Editing a minibinder against lysozyme

The target is a lysozyme, an enzyme that cleaves bacterial cell walls. Its sequence is: MKYGIDVSTWQEGLDFERAKILGYDFCICRIGYTGSGYNLDDLFVHNINEAKANGMELGVYYYSTATTAEEAEAEAEWLLDQMNTYLDGVDLSAGVWLDVETEAQRNLGADELTAVVMAWVNRMNAAGKYVGLYGSYDMFMNGMNIDSLPNYVPLWVAQYSSRNDLQLDKPNANIKIWQYSESGNVDGVNVDENVMYE

The site consists mostly of strands and loops, where aromatic side chains lie among serines and charged residues. The binder has 89 residues and starts as: MRVEYDENGEPTGELVLETEADSALFRASLENPELKVRFAEAIDNPELAEEVREELEEYMDEEDVDEILEALAAGDAAKVRVLAEGRRR

The two are predicted to dock like this:
Amino acid sequence: MKYGIDVSTWQEGLDFERAKILGYDFCICRIGYTGSGYNLDDLFVHNINEAKANGMELGVYYYSTATTAEEAEAEAEWLLDQMNTYLDGVDLSAGVWLDVETEAQRNLGADELTAVVMAWVNRMNAAGKYVGLYGSYDMFMNGMNIDSLPNYVPLWVAQYSSRNDLQLDKPNANIKIWQYSESGNVDGVNVDENVMYE
Amino acid sequence: MRVEYDENGEPTGELVLETEADSALFRASLENPELKVRFAEAIDNPELAEEVREELEEYMDEEDVDEILEALAAGDAAKVRVLAEGRRR
């Protein structure tokens, strides 16, 4: 198993060398988010460069607000443009992830939300990018129909518990990462903590 | 480490890892499930605390091991009991 962090603009001042010493071998950086438009994370370039300079395996995630296939495809197109700009030739062995956690998405209906996220996945795959989904235990159990996802779509599940219950309740799901803490501490800077299987 | 409670005083099922030592212990418990069993035994039998030191030192530095063993010796079982008991939402 490998251990890692995920970071965004909220981790200003993070000591990436210290994080590596503490046993965090991968870093998943927020590249962007949908707000009143599509936005690059203010610390993305800093965070990805620091993680790379300290020998961490790299990944990225995008904070989605999409509730339609058209919106999901537009998020994917913007993300692909940013990846072409900032990540050309960069190995993303820790993955590319859609962050699905809004109340509007949760309340869309499980089959409808599944179709929305698959529109994003399909658009990314058409550009040659293999991608996965981040969500809470509740989002994966109740907000989506994860049994209908293709096996090549990995899951990154958030549950701050002593046990990964999604792994027990959905033993056939392609669960790659468990986010087990949002209270990790690197010399006073708060980070999310993750375990990657395999 | 601590358990989160809701506004009604009921456990939410959420676990908070508060220190670098907490995080190191959590990762050790994922790598070695037998370590959870030995910690549960040491909670009830404090004389066993030093017997787990060598196992802990495989996963964390001496300072983190000292912090965990000091908490155990002081009867602060909350720091480790959560891992031994497991919880479901």
């Amino acid at each position: 198993m490998k251990y890692g962090i995920d970071v965004s603009t909220w981790q200003e001042g993070l000591d990436f060398e210290r994080a590596k010493i503490l046993g965090y071998d991968f870093c998943i950086c927020r590249i962007g988010y949908t707000g009143s438009g599509y936005n690059l994370d203010d610390l993305f370039v800093h965070n990805i460069n620091e993680a790379k300079a300290n020998g961490m395996e790299l990944g990225v995630y995008y904070y989605s607000t999409a509730t339609t296939a058209e919106e999901a495809e537009a998020e994917a197109e913007w993300l692909l443009d940013q990846m072409n700009t900032y990540l050309d030739g960069v190995d993303l062995s820790a993955g590319v992830w859609l962050d699905v956690e809004t109340e509007a998405q949760r309340n869309l209906g499980a089959d409808e939300l599944t179709a929305v996220v698959m529109a994003w996945v399909n658009r990314m795959n058409a550009a040659g990018k293999y991608v996965g989904l981040y969500g809470s235990y509740d989002m994966f159990m109740n907000g989506m129909n994860i049994d209908s996802l293709p096996n090549y779509v990995p899951l990154w599940v958030a549950q701050y518990s002593s046990r990964n219950d999604l792994q027990l309740d959905k033993p056939n799901a392609n669960i790659k990462i468990w986010q087990y803490s949002e209270s990790g501490n690197v010399d006073g800077v708060n980070v999310d903590e993750n375990v990657m299987y395999e | 480490m601590r358990v989160e409670y809701d506004e009604n005083g009921e456990p939410t099922g959420e676990l908070v890892l508060e220190t670098e030592a907490d995080s190191a212990l959590f990762r050790a418990s994922l790598e070695n499930p037998e370590l959870k069993v030995r910690f549960a035994e040491a909670i009830d039998n404090p004389e066993l605390a030093e017997e787990v030191r060598e196992e802990l030192e495989e996963y964390m530095d001496e300072e983190d091991v000292d912090e965990i063993l000091e908490a155990l010796a002081a009867g602060d079982a909350a720091k480790v009991r959560v891992l031994a008991e497991g919880r479901r939402r």

All structures and effects described here come from computational prediction and assessment of the interface, not from measurement. Each variant is made from the best design so far, called the template, and compared with it. Edited residues always belong to the binder.

The first edit is Glu14Ser. This loop glutamate rests against target Tyr160, close to the like charge of target Glu182. The variant ranks lower. It has no reliable bound pose, but the packing lost may matter more than any repulsion relieved.

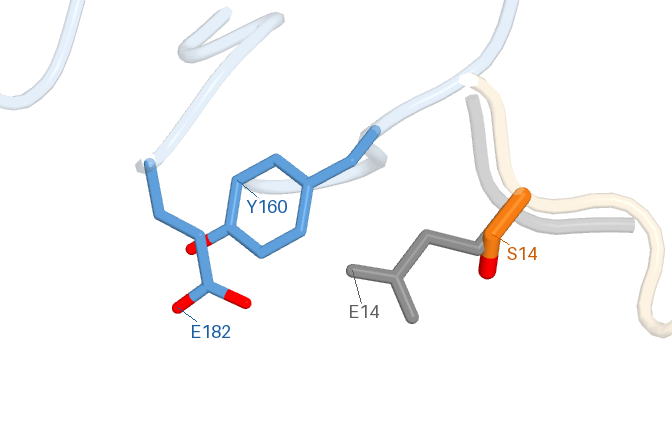
Glu14Ser near target Tyr160 and Glu182, with the old side chain gray, the new one orange and target residues blue. Here and below, any dashes link polar atoms that lie close in one sampled model; the text goes by what most predictions agree on, which may be fewer bonds.

Leu30Phe and Glu31Ile alter helix 1, where Leu30 touches target Trp178 and Val195, and Glu31 hydrogen-bonds to target Tyr3. Together they are predicted to weaken binding greatly, and the binder's placement becomes uncertain. Phenylalanine may be too bulky, and isoleucine cannot make the side-chain hydrogen bond; either could be responsible.

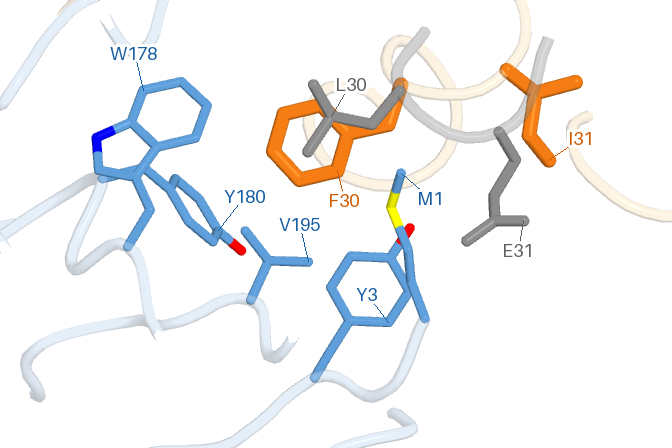
Leu30Phe and Glu31Ile with target Tyr3, Trp178 and Val195.

Ser23Glu replaces a helix 1 serine that hydrogen-bonds to target Glu193, while Arg88Ala removes a helix 5 charge near target Arg163. This variant ranks far lower, with no dependable pose. Repulsion between glutamates is plausible, although the two edits cannot be separated.

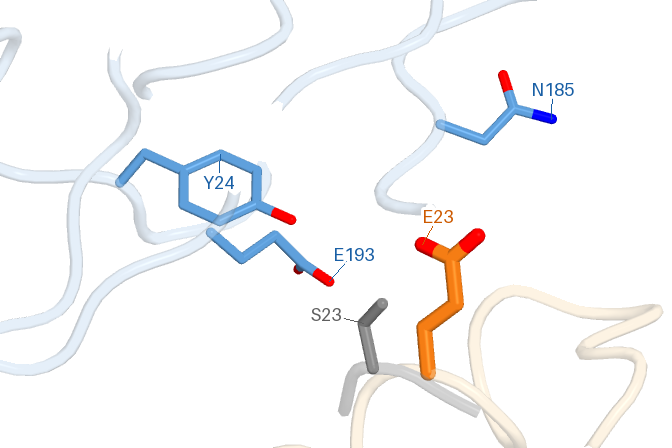
Ser23Glu with target Tyr24, Asn185 and Glu193.

Val16Leu enlarges a loop residue that only grazes target Ser183. Predicted binding weakens. The complex cannot be modelled confidently, and so marginal a contact does not explain the loss.

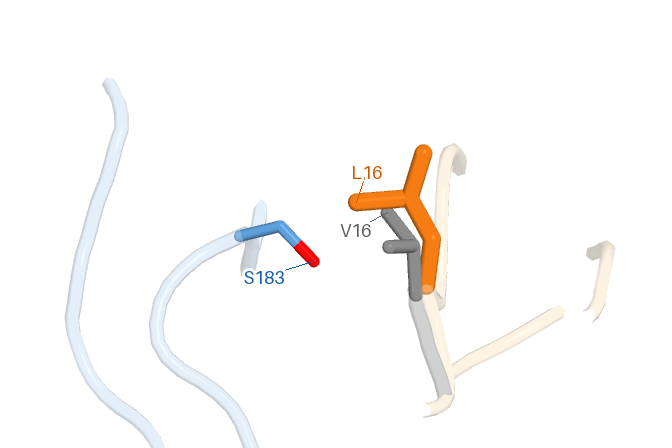
Val16Leu beside target Ser183.

Glu18His changes a loop residue that brushes target Asn185, and Phe26Asn replaces a helix 1 ring lying against target Ser162, Trp178 and Tyr180. The pair ranks far lower and leaves the new contacts unclear. A small polar asparagine probably covers the aromatic patch poorly, though the histidine may contribute.

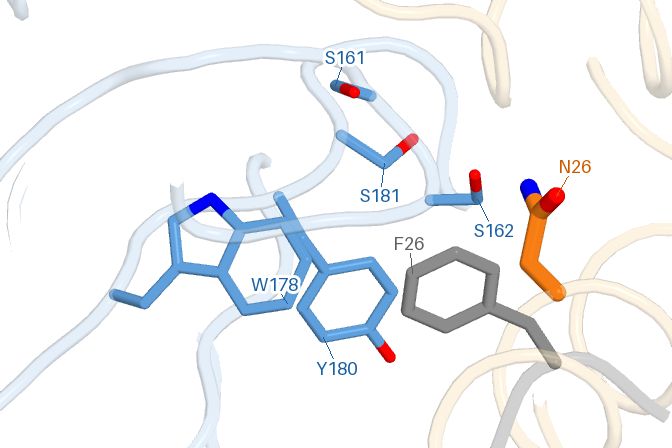
Phe26Asn with target Ser162, Trp178 and Tyr180.

Arg27His also falls in helix 1. On the target, the arginine contacts Tyr3 and Tyr24, hydrogen-bonds to Tyr24 and the Leu22 backbone, and forms a salt bridge with Glu193. This single edit is predicted to weaken binding sharply. No convincing pose emerges; histidine, shorter and mostly neutral, probably cannot sustain that network.

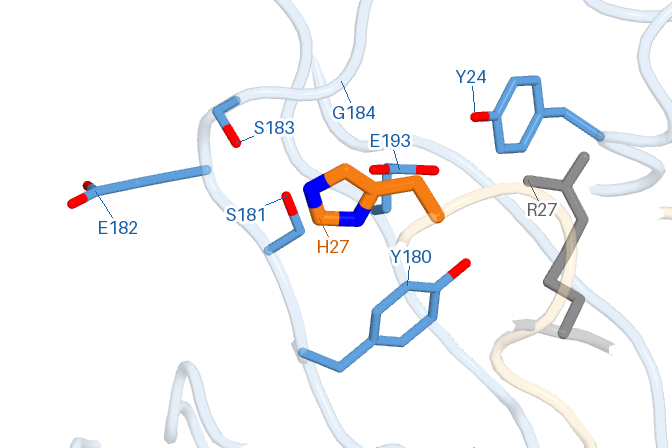
Arg27His laid onto the template's pose, with target Tyr24, Tyr180 and Glu193.

Phe39Leu and Ile43Ala shrink two helix 2 residues that have no lasting contact with the target. The variant ranks higher and becomes the template. Neither new residue engages the target, so the contacts offer no explanation; the binder's own packing may have changed.

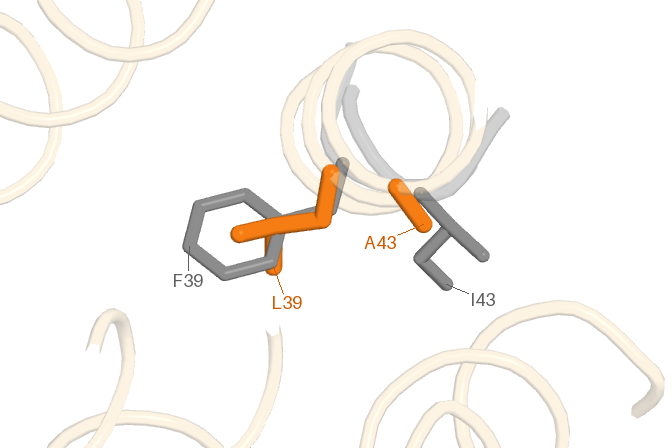
Phe39Leu and Ile43Ala, with no target residue close enough to draw.

Phe26Leu replaces the ring that now sits against target Trp178 and Tyr180, while Lys36Leu alters helix 2 outside the interface. The result ranks lower. Leu26 keeps Tyr180 but loses Trp178, and Leu36 makes no steady contact. Binder Gly13, Arg27 and Arg87 gain hydrogen bonds to target Ser161, Tyr3 and Ser162, respectively, but the lost aromatic packing may outweigh them.

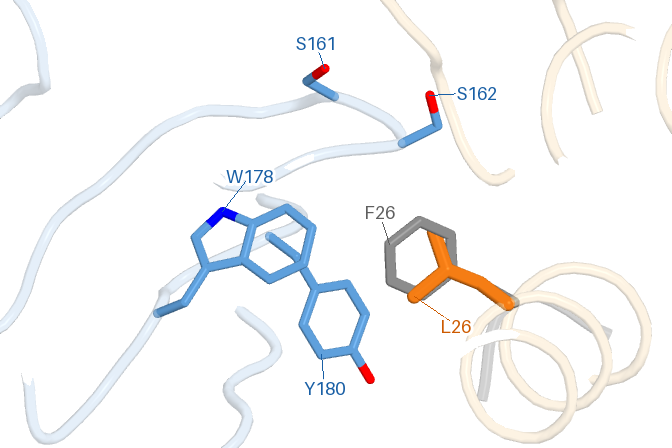
Phe26Leu with target Trp178 and Tyr180.

Phe26Tyr and Leu30Phe enlarge two residues that touch target Trp178, the former also meeting target Tyr180. Predicted binding is much weaker, and the pose is unresolved. Both variants containing Leu30Phe fare badly, which suggests crowding, but neither tests it alone.

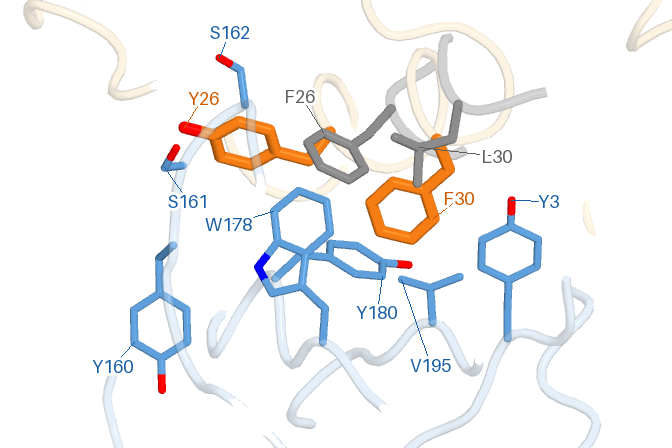
Phe26Tyr and Leu30Phe laid onto the template's pose, with target Trp178, Tyr180 and Val195.

Lys36Val in helix 2 and Leu69Phe in helix 4 replace residues without stable target contacts. They are predicted to strengthen binding, and both are carried forward. The new side chains stay off the interface, but the backbone of binder Gly13 gains hydrogen bonds to target Ser161 and Ser162, and binder Arg87 bonds to the Ser162 backbone. The binder may sit a little differently. Similar bonds appear in the lower-ranking Phe26Leu and Lys36Leu variant, so they do not guarantee a gain.

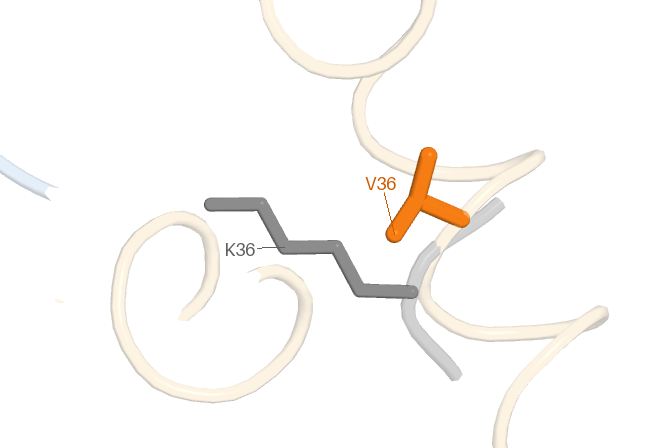
Lys36Val, with no target residue near enough to show.

Phe26Asp puts a charge where the ring meets target Trp178 and Tyr180, and Leu30Ile reshapes a residue now resting on target Val195. The variant ranks far lower and cannot be placed reliably. Burying aspartate against aromatic rings is probably costly, and a beta-branched isoleucine may also suit the helix less well.

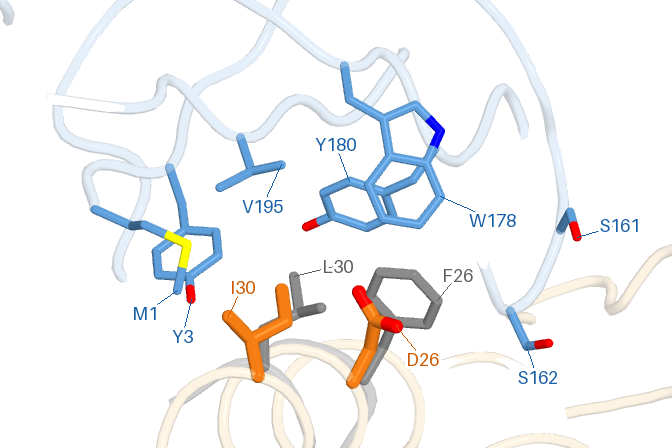
Phe26Asp and Leu30Ile laid onto the template's pose, with target Trp178, Tyr180 and Val195.

Glu20Leu comes with Arg27Ala. In helix 1, Glu20 forms a salt bridge with target Arg18, touches target Leu22 and lies near the like charge of target Asp187, while Arg27 holds the network described earlier. A large loss of binding is predicted, with no trustworthy pose. Neither replacement can form a salt bridge, which is a likely cause, though each edit's share is unknown.

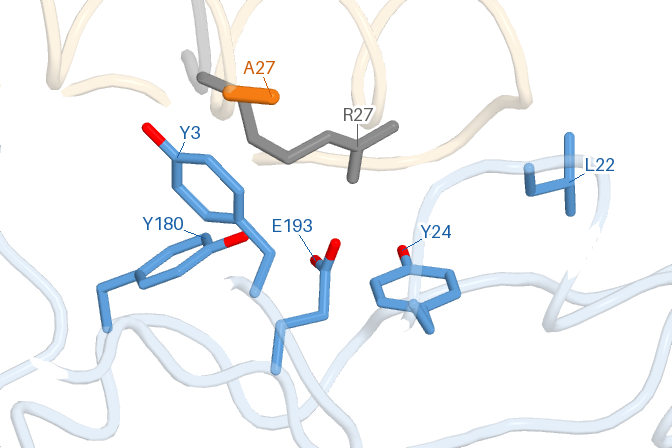
Arg27Ala laid onto the template's pose, with target Tyr3, Leu22, Tyr24 and Glu193.

Val37Glu changes a helix 2 residue outside the interface, and Arg89Glu reverses the last residue's positive charge near target Arg163. The pair ranks higher and enters the template. Glu89 lies against Arg163, though without an identified salt bridge, and Glu37 finds no steady partner on the target. Relief of repulsion may explain the gain, but Val37Glu could also contribute.

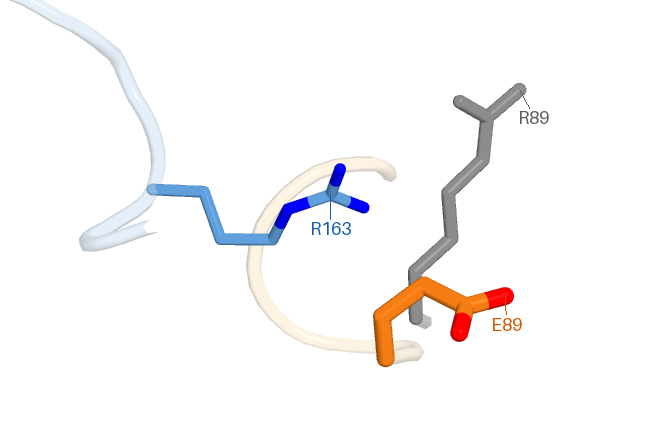
Arg89Glu beside target Arg163.

Lys79Ala trims a helix 5 residue with no persistent target contact. Predicted binding strengthens, and the edit is kept. Alanine also stays off the target, so the contacts give no reason; its preference for helices is one possibility.

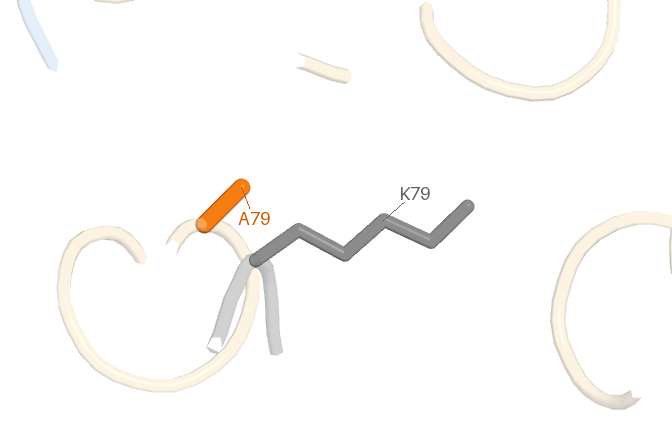
Lys79Ala, with no target residue within drawing range.

Leu17Phe is paired with Glu31Gln. The loop leucine touches target Tyr180 and Ser181 and makes a backbone hydrogen bond to target Ser183, while Glu31 both contacts and hydrogen-bonds to target Tyr3. This variant ranks lower. Phe17 retains the old contacts and adds packing against target Ser183 and Glu193, whereas Gln31 still touches Tyr3 but loses the hydrogen bond. That loss may be responsible, or the larger ring may sit poorly among polar groups.

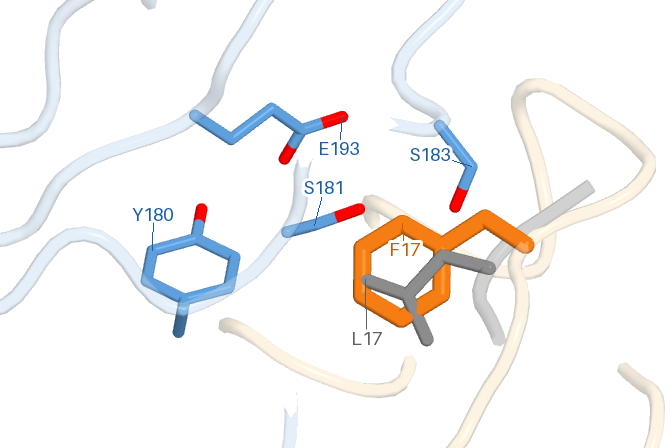
Leu17Phe with target Tyr180, Ser181, Ser183 and Glu193.

The best design therefore carries Lys36Val, Val37Glu, Phe39Leu, Ile43Ala, Leu69Phe, Lys79Ala and Arg89Glu. It ranks far higher than the start, and its interface is predicted with confidence. Its sequence is: MRVEYDENGEPTGELVLETEADSALFRASLENPELVERLAEAADNPELAEEVREELEEYMDEEDVDEIFEALAAGDAAAVRVLAEGRRE

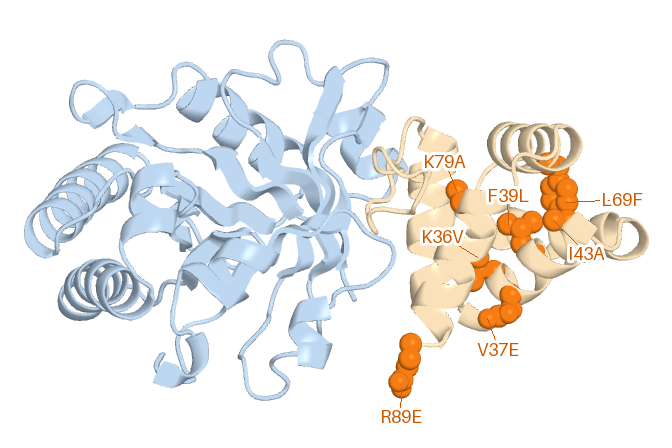
The final complex, with the target pale blue, the binder pale orange and side chains that differ from the start as orange spheres.

Against this target, the predictions favor preserving the binding face of helix 1. The clearest preference is for binder Arg27, whose long, positive side chain links target Tyr3, Leu22, Tyr24 and Glu193. Paired edits suggest keeping aromatic Phe26 against target Trp178 and Tyr180, and medium-sized, aliphatic Leu30 against target Tyr3 and Val195. They also support polar partners around this patch: binder Glu20 for target Arg18, Ser23 for target Glu193, and Glu31 for target Tyr3.

In the preceding binder loop, Leu15 pairs its backbone with target Tyr160 and Leu17 covers target Tyr180, and the predictions favor leaving neighboring Glu14 and Val16 intact. They disfavor shortening binder residue 27 and, less certainly, replacing the ring at 26, enlarging 30, or placing like charges by target Glu193 and Arg163. The predicted gains come from edits outside the main contact surface or at its edge, with the central side chains left in place.